Biochemist: Which surface of the target does the binder cover? The target is a bacterial DUF5615 domain-containing protein, and the binder is an antibody Fv.

The target sequence is: MSAARLYVDEDVHSAVAAQLRRRGYDVTSAGESGNLGASDGAQLEFAAFQGRAILTFNVGDFCRLHTEYIRTGREHCGVIVSDQVPIGEVVKRCVRLLSTLTADELRGDTQFLGSWR

The starting heavy and light chains are: VH: DVQLQESGPSLVKPSQTLSLTCSVTGDSITNGAWSWIRKFPGNRLEYMGYVYDDDYTNYNPSLKSRISITRDTSKNQYYLDLNSVTTEDTATYYCANLLQNYWGQGTLVTVSA VL: DIVLTQSPATLSVTPGNSVSLSCRASQSVQSALHWYQQKSHESPRLLIKATDILVSGIPSRFSGSGSGTDFTLSINSVETEDFGMYFCQQALTVPLTFGGGTKLEIK

Folding the sequences together gives this model.
């Protein structure tokens, strides 16, 4: 029943990782990992290698990557996509998601952060 | 069954380029990141870098001026080129896909005059 | 670079006893710490992913714990097949780095 661990993609405001971490969640970011400038696919691979779900604003690309993972028999630890909304709203919805879903429930799945208002 | 096999010279002279090939069967190298790891005498492991696709590689900064990792998807192979080697580069070289936990058997490369 | 220090360098144990191997990081790696086993003339074998996630096919006598900078690999009731080298590896930041290893040997 472990809480999901999160990797914040480079296109999400860097303060999101810090604010979630302040609330006790296990969160890192592309910048903190030395992965700024990596392709979206490389970011997803690195997040999965760390055992982390990825949070991103790049909905289309990561939904495509999710489909490719299924097709090739690979598994990620969760893809959380969002439209661009204010930082406070991103944090609030992430808290709601992370307090509701376990790491196991998120593994291999996609979530729209907009569903967590 | 996925298999990774390193091939290349076992002896390289100082100042030359060390060139290795990883041949992959059972999976496509277009799927994910493919790495090179080396193990020095004395059991110290070093991450060297990976290739994800033709537009993205990641290299250990300690090697960045000397290393190139490339791939050929038509042969399902990826490559290590390490320039200007010294005896300090003597190691067992592994190809690996770290996320999928695929490893080659390793190949010892000795750098000696 | 994040330095990982493993202790002890060598651990002698009688089969059937339990052991714990230590890995300490020079700065927090949060939960991004993996454990590998490597036997003579073999490639590394991933045992534990992200601190405490047992890899499929690895015996349940292996477990991991810790966070931040202090991590432990535990082997409950060591078997003769468990002797070999054990490495920790951080995956929080590039470059990925490995510990110097602990040799587990028969007492």
């Amino acid at each position: 029943m472990s809480a999901a661990r999160l990797y914040v993609d480079e296109d999400v405001h860097s303060a999101v990782a810090a604010q979630l971490r302040r609330r006790g969640y296990d969160v890192t970011s592309a910048g903190e990992s030395g992965n700024l400038g990596a392709s979206d696919g490389a970011q997803l691979e690195f997040a999965a290698f760390q055992g982390r779900a990825i949070l991103t604003f790049n909905v289309g690309d990561f939904c495509r990557l999710h489909t490719e993972y299924i097709r090739t028999g690979r598994e990620h630890c969760g893809v959380i996509v969002s439209d661009q909304v204010p930082i406070g709203e991103v944090v609030k919805r992430c808290v709601r998601l992370l307090s509701t879903l376990t790491a196991d429930e998120l593994r291999g799945d996609t979530q729209f952060l907009g569903s967590w208002r | 069954d996925v298999q990774l096999q390193e091939s290349g010279p076992s002896l390289v002279k100082p100042s030359q380029t060390l060139s290795l090939t990883c041949s992959v069967t059972g999976d496509s190298i277009t799927n994910g990141a493919w790495s090179w790891i080396r193990k020095f005498p004395g059991n110290r492991l070093e991450y060297m870098g990976y290739v994800y696709d033709d537009d993205y590689t990641n290299y250990n900064p300690s090697l960045k001026s000397r290393i190139s990792i490339t791939r050929d998807t038509s042969k399902n192979q990826y490559y290590l080129d390490l320039n200007s080697v010294t005896t300090e580069d003597t190691a067992t070289y592994y190809c690996a896909n770290l996320l999928q936990n695929y490893w080659g058997q390793g190949t010892l490369v000795t750098v000696s005059a | 670079d994040i330095v990982l220090t493993q202790s002890p360098a060598t651990l002698s144990v009688t089969p059937g006893n339990s052991v714990s191997l230590s890995c300490r990081a020079s700065q927090s790696v949060q939960s991004a710490l993996h454990w590998y086993q490597q036997k003579s003339h073999e490639s590394p074998r991933l045992l534990i992913k992200a601190t405490d996630i047992l890899v499929s096919g690895i015996p349940s006598r292996f477990s991991g714990s810790g966070s931040g900078t202090d991590f432990t690999l535990s082997i409950n009731s060591v078997e003769t097949e468990d002797f070999g080298m054990y490495f920790c590896q951080q995956a929080l930041t590039v470059p990925l780095t490995f510990g110097g290893g602990t040799k587990l040997e028969i007492k």

Structural biologist: It covers a helical stretch from Gly41 to Gln50, the neighboring segment around Ser33, and a charged patch formed by Arg5, Asp26 and Arg52. Both antibody chains meet over the target's Phe49. Numbering runs sequentially along each chain, without an antibody scheme. Every structure here is computed, and every verdict on binding comes from a prediction rather than a measurement.

Biochemist: How does light-chain Q30T+A32S compare with the starting design?

Structural biologist: It is predicted to be beneficial and becomes the incumbent. In CDR-L1, Thr30 keeps the glutamine's hydrogen bond to the target's Arg52. Where Ala32 rested against the target's Gln50, serine offers a hydroxyl that also bonds to Arg52. Light-chain Thr93 gains bonds to the target backbone at Glu32 and Ser33. The added polar pairing may explain the gain, though neither mutation is isolated.

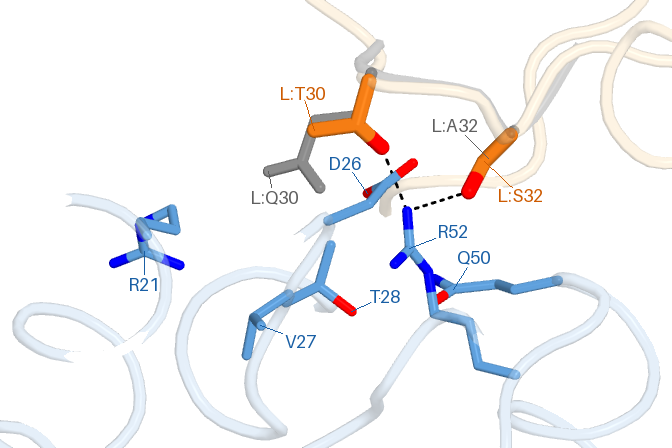
Light-chain Q30T+A32S is shown near the target's Gln50 and Arg52, with old side chains gray, new ones orange and target residues blue. The close-ups each come from a single predicted structure, whose polar contacts are dashed; the discussion ignores those that don't recur across predictions.

Biochemist: What about heavy-chain N31Y with light-chain L96Y?

Structural biologist: The calculation disfavors this candidate. Heavy-chain Tyr31 adds the target's Thr72 to the asparagine's contact with Arg74, while light-chain position 96 switches from the target's Phe46 to Phe49. Nearby, light-chain Val94 loses its backbone bond to the target's Ser33 and its contact with Gly34, so the larger ring may displace CDR-L3.

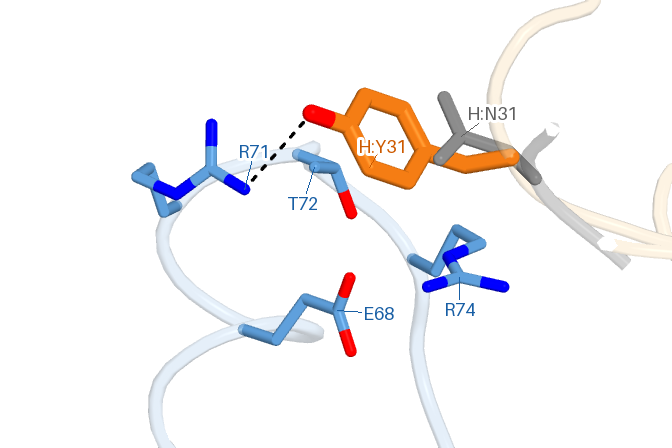
Heavy-chain N31Y is shown with the target's Thr72 and Arg74.

Biochemist: And heavy-chain L99H with light-chain S31T+V94L?

Structural biologist: Predicted affinity decreases sharply. In CDR-H3, His99 keeps the leucine's packing on the target's Glu45, Ala48 and Phe49 and adds a hydrogen bond to Glu45. Light-chain Thr31 retains the serine's bond to the target's Asp26 but not to Arg5, and Leu94 trades the target's Gly34 for Phe46. Light-chain Thr93 loses its bond to the target's Ser33. These modest shifts hardly explain so large a drop.

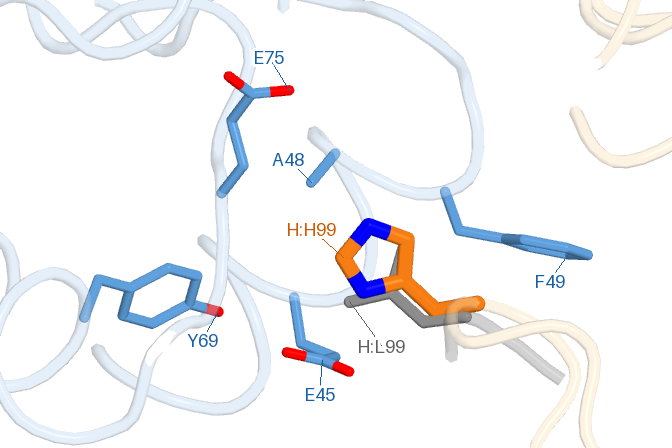
Heavy-chain L99H is shown with the target's Glu45, Ala48 and Phe49.

Biochemist: What does heavy-chain Y52F+L99I do?

Structural biologist: Its predicted effect is negative. In CDR-H2, Phe52 still lies against the target's Gly41, Ala42 and Glu45, but without the tyrosine hydroxyl it cannot bond to the backbone of Gly41 and Ala42. Ile99, branched closer to its backbone than leucine, no longer reaches the target's Ala48. Either loss could matter.

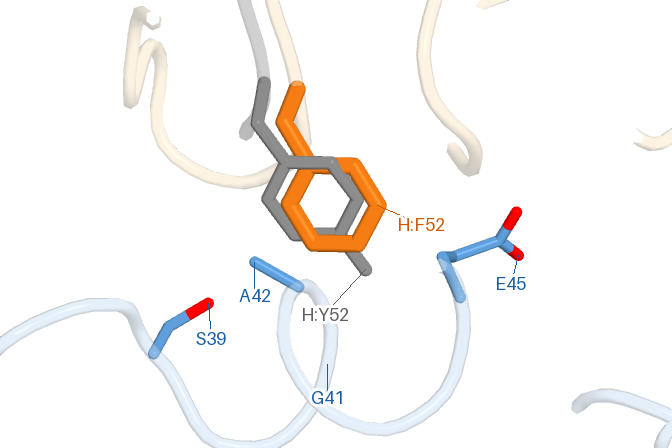
Heavy-chain Y52F is shown with the target's Gly41, Ala42 and Glu45.

Biochemist: How about heavy-chain D27E+Y56W with light-chain S31N?

Structural biologist: That candidate is strongly disfavored by the calculation. Heavy-chain position 27 has no stable contact either way, and Trp56 adds the target's Gly37 to the tyrosine's contact with Ala38. Light-chain Asn31 bonds to the target's Arg52 instead of Arg5 and Asp26. Meanwhile, light-chain Ser32 releases Arg52, and light-chain Ala50 and Asp52 release Arg5. Disruption of this polar network is a plausible cause.

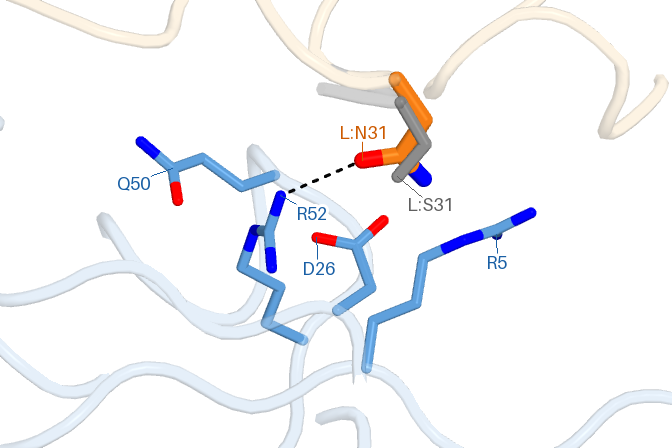
Light-chain S31N is shown with the target's Arg5, Asp26 and Arg52.

Biochemist: What happens with heavy-chain D53L+Q100D and light-chain S31E?

Structural biologist: They are predicted to be highly deleterious. In the incumbent, heavy-chain Asp53 grazes the target's Ser39, heavy-chain Gln100 rests on Arg74, and light-chain Ser31 bonds to Arg5 and Asp26. The mutant cannot be placed reliably on the target, so its contacts are unknown. Glutamate beside Asp26 could be repulsive, but that is conjecture.

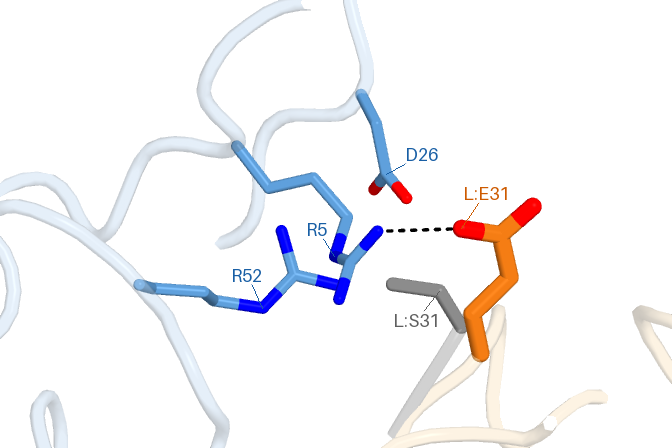
Light-chain S31E is shown with the target's Arg5, Asp26 and Arg52.

Biochemist: And heavy-chain A33G+L99H?

Structural biologist: Predicted affinity increases, making this the incumbent. Ala33 in CDR-H1 only brushes the target's Glu45, whereas Gly33 bonds to it through the backbone, perhaps because removing the methyl lets the carboxylate approach. His99 packs on Glu45 and Phe49 but drops the leucine's Ala48 contact, and light-chain Lys49 now touches the target's Phe49. L99H also appears in an earlier, disfavored candidate, so its companions seem to matter.

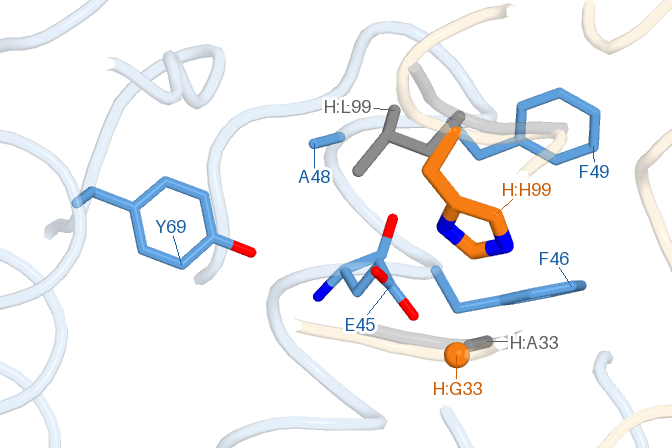
Heavy-chain A33G+L99H is shown with the target's Glu45, Ala48 and Phe49.

Biochemist: Where does light-chain H34M+T93R land?

Structural biologist: It is predicted to be neutral, so the incumbent stays. Met34 packs on the target's Phe49 but lacks the histidine's bond to that residue's backbone. Arg93 keeps the threonine's bond to the target's Glu32 backbone and loses the one to Ser33. Light-chain Ser32 gains a bond to the target's Gln50, which may offset the losses.

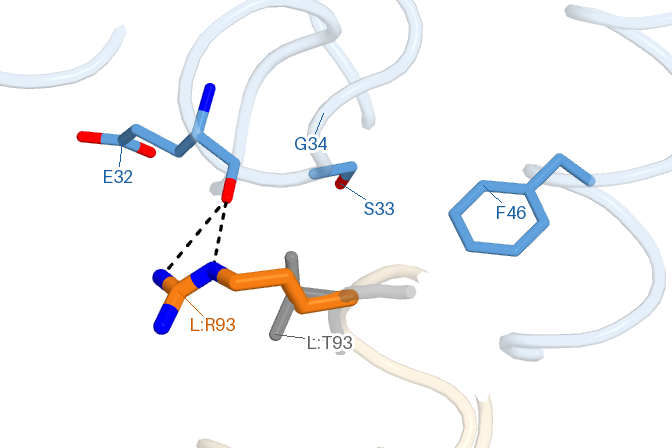
Light-chain T93R is shown with the target's Glu32 and Ser33.

Biochemist: What is the prediction for heavy-chain N31Y+Y52K?

Structural biologist: The predicted effect is strongly negative, and no dependable binding arrangement emerges. In the incumbent, Asn31 touches the target's Thr72, while Tyr52 covers Gly41, Ala42 and Glu45 and bonds to the Gly41 backbone. A flexible, charged lysine probably replaces that flat ring poorly, although N31Y is present in another disfavored candidate too.

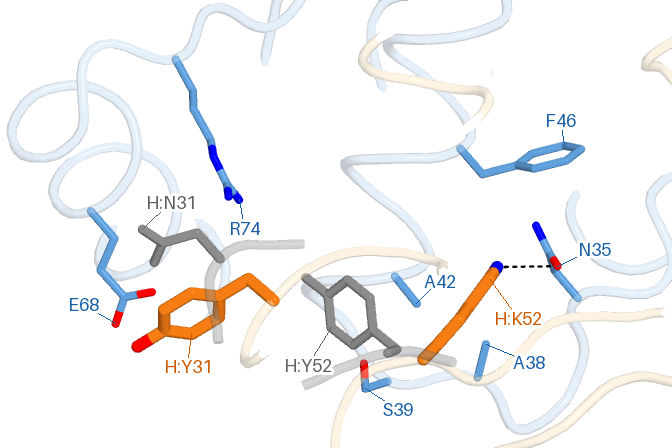
Heavy-chain N31Y+Y52K is shown with the target's Ser39, Ala42 and Arg74.

Biochemist: How does light-chain S31T+L92Q+V94L fare?

Structural biologist: The calculation favors it, and it takes over as incumbent. Thr31 bonds to and packs on the target's Asp26, giving up the serine's contacts with Arg5 and Arg52. In CDR-L3, Gln92 hydrogen-bonds to the target's Thr28, where leucine only packed. The longer Leu94 keeps the valine's contacts with the target's Ser33 and Phe46 and reaches Asn35 instead of Gly34. Light-chain Leu96 gains contact with the target's Phe49. With L99H already present, the earlier strongly disfavored trio is now complete, suggesting that A33G or L92Q changes how it fits.

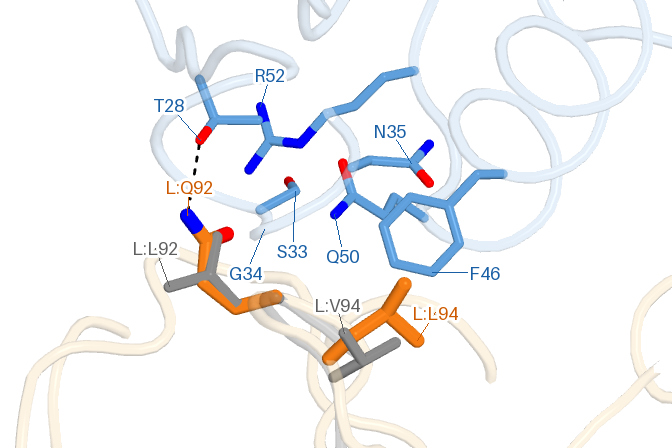
Light-chain L92Q+V94L is shown with the target's Thr28, Ser33, Asn35 and Phe46.

Biochemist: What about heavy-chain L98F with light-chain S32N?

Structural biologist: This pair is predicted to be beneficial and is carried forward. In CDR-H3, Leu98 touches only the target's Phe49, whereas Phe98 spans Glu45, Phe46 and Phe49, a sensible setting for an aromatic ring. Light-chain Asn32 preserves the serine's contacts with the target's Gln50 and Arg52. Heavy-chain Tyr50 and Tyr56 also gain contacts with the target's Asn35. Fuller packing is a likely explanation, but the two mutations are not separated.

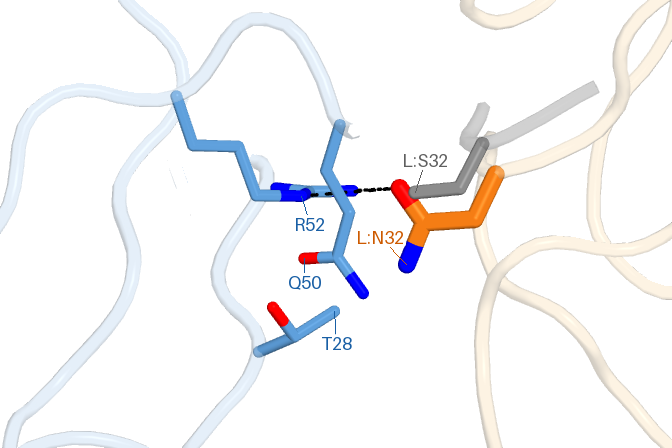
Light-chain S32N is shown with the target's Gln50 and Arg52.

Biochemist: And heavy-chain G33F with light-chain L94I?

Structural biologist: Predicted affinity decreases steeply. Heavy-chain Phe33 packs on the target's Ala42 and Glu45 but forfeits the glycine's backbone bond to Glu45. Light-chain Ile94 keeps the target's Ser33 and Phe46 but loses Asn35, as do heavy-chain Tyr50 and Tyr56. The new ring may wedge the surfaces apart, and isoleucine may lack leucine's reach.

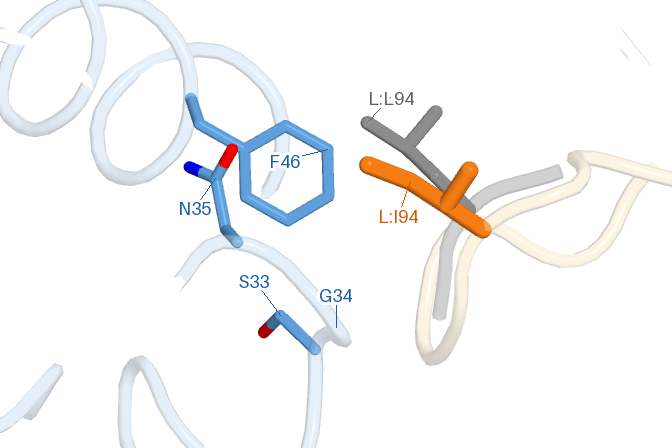
Light-chain L94I is shown with the target's Ser33, Asn35 and Phe46.

Biochemist: What comes of heavy-chain Y56R with light-chain N32H+D52S?

Structural biologist: The calculation disfavors them heavily. Heavy-chain Arg56 touches the target's Ser39, abandoning the tyrosine's hold on Asn35, Gly37 and Ala38. Light-chain His32 adds bonds to the target's Arg5 and Gln50 backbone, but light-chain Ser52 cannot replace the aspartate's salt bridge to Arg5. Heavy-chain Gly33 also releases the target's Glu45. The new bonds apparently fail to compensate.

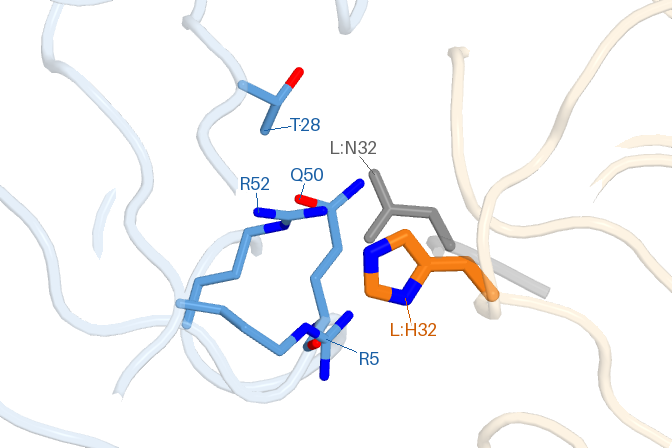
Light-chain N32H is shown with the target's Arg5, Gln50 and Arg52.

Biochemist: How does heavy-chain Y50D+N58T compare?

Structural biologist: It is predicted to be severely deleterious. In the incumbent's CDR-H2, Tyr50 and Asn58 bond to the target's Asn35, and Asn58 also to the Gly34 backbone. Neither replacement makes a lasting contact, probably because each is too short. Heavy-chain Gly33 and Tyr52 also lose their bonds to the target's Glu45 and Gly41, respectively.

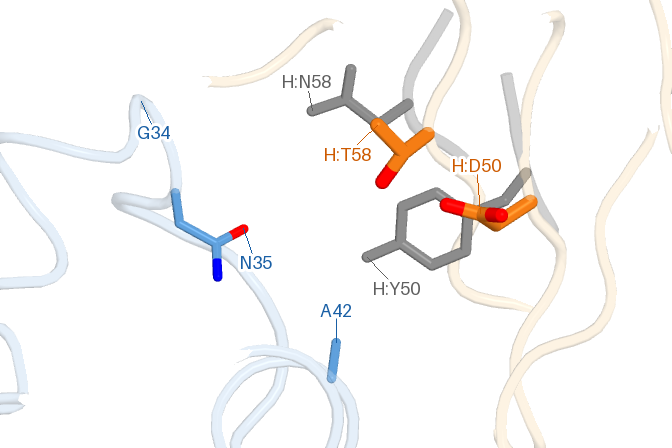
Heavy-chain Y50D+N58T is shown with the target's Gly34 and Asn35.

Biochemist: What does light-chain A50S+Q92E do?

Structural biologist: The predicted effect is negative. In CDR-L2, Ser50 loses the alanine's backbone bond to the target's Arg5. Gln92 makes only glancing contacts in this incumbent, while Glu92 forms a salt bridge with the target's Arg52 and a backbone bond to Gln50. However, heavy-chain Tyr56 and Asn58 lose contacts with the target's Asn35, so a local gain may cost something across the interface.

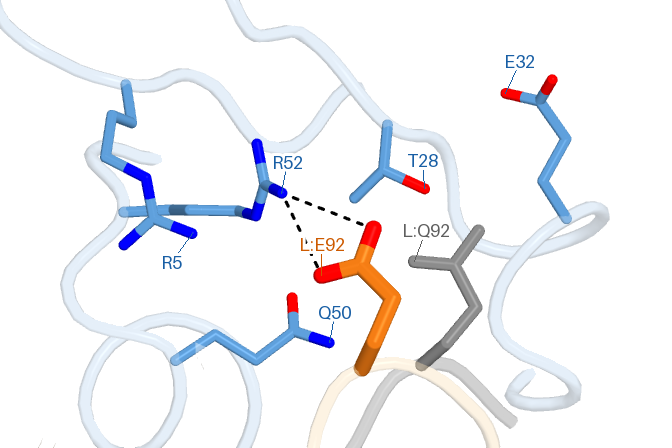
Light-chain Q92E is shown with the target's Thr28, Gln50 and Arg52.

Biochemist: And heavy-chain N31K+Y52W?

Structural biologist: Predicted affinity decreases. Lys31 trades the asparagine's contact with the target's Thr72 for a salt bridge to Glu68. Trp52 covers the same residues as tyrosine but lacks its bond to the target's Gly41 backbone. Heavy-chain His99 gains a bond to the target's Glu45 as Gly33 loses its own, and heavy-chain Tyr56 leaves Asn35. Every substitution at position 52 comes in a disfavored candidate, suggesting that both ring and hydroxyl count.

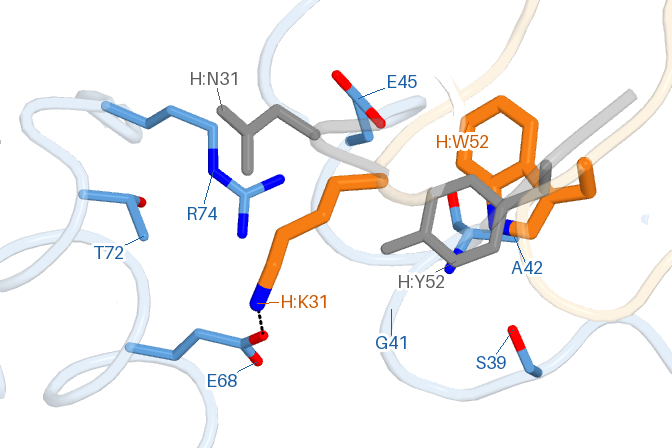
Heavy-chain N31K+Y52W is shown with the target's Gly41, Glu45, Glu68 and Arg74.

Biochemist: What about heavy-chain G33K+F98W with light-chain N32G?

Structural biologist: This candidate is strongly disfavored by the calculation. Heavy-chain Lys33 packs on the target's Glu45 without a salt bridge, and the backbone bond disappears. Trp98 retains only Phe49 of the phenylalanine's partners, perhaps because it is too bulky. Light-chain Gly32 has no side chain to hold the target's Gln50 and Arg52, and heavy-chain Tyr50 and Tyr56 release Asn35.

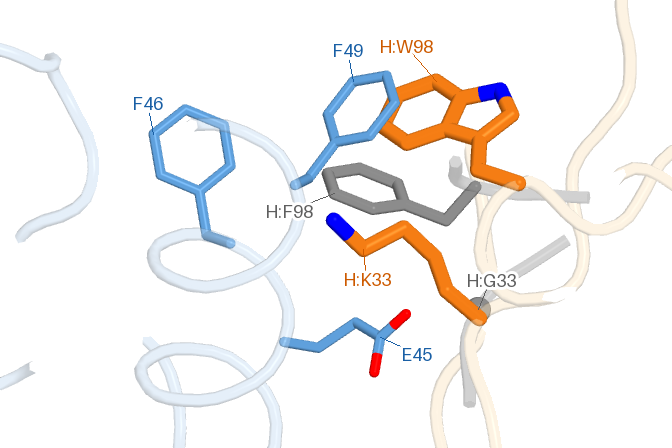
Heavy-chain G33K+F98W is shown with the target's Glu45, Phe46 and Phe49.

Biochemist: Which design is best overall?

Structural biologist: The one carrying heavy-chain A33G+L98F+L99H and light-chain Q30T+S31T+A32N+L92Q+V94L. Its modelled interface is confident, and its predicted affinity is far above that of the start.

Its sequences are: VH: DVQLQESGPSLVKPSQTLSLTCSVTGDSITNGGWSWIRKFPGNRLEYMGYVYDDDYTNYNPSLKSRISITRDTSKNQYYLDLNSVTTEDTATYYCANFHQNYWGQGTLVTVSA VL: DIVLTQSPATLSVTPGNSVSLSCRASQSVTTNLHWYQQKSHESPRLLIKATDILVSGIPSRFSGSGSGTDFTLSINSVETEDFGMYFCQQAQTLPLTFGGGTKLEIK

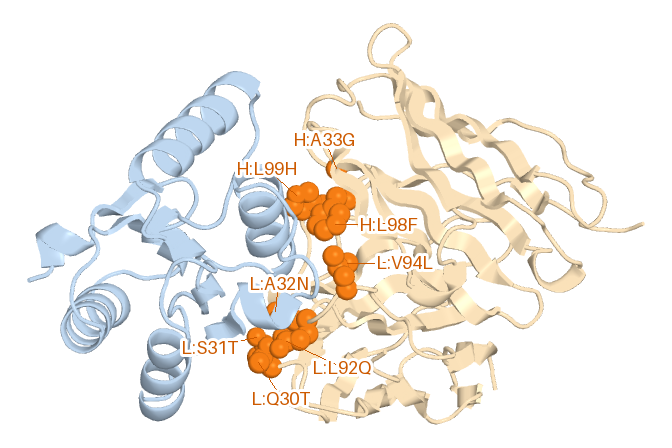
The whole final complex is shown with the target pale blue, the binder pale orange and side chains that differ from the start as orange spheres.

Biochemist: So what does this target want from a binder?

Structural biologist: Because mutations come in groups, individual preferences are inferences. The predictions favor close packing around the target's Phe46 and Phe49, supplied by heavy-chain Phe98 and His99 and light-chain Leu94 and Leu96. They favor glycine at heavy-chain 33, leaving its backbone accessible to the target's Glu45, and tyrosine at heavy-chain 52, bonding to the Gly41 backbone. The target's Asn35 suits the hydrogen-bonding side chains of heavy-chain Tyr50, Tyr56 and Asn58. At the charged patch, the predictions favor small, neutral polar residues at light-chain 30 to 32, facing the target's Asp26 and Arg52, and an acid at light-chain 52 for Arg5.

They disfavor candidates with bulk at heavy-chain 33, tryptophan at heavy-chain 98, shortened side chains around the target's Asn35, or a new salt bridge gained while established hydrogen bonds are lost.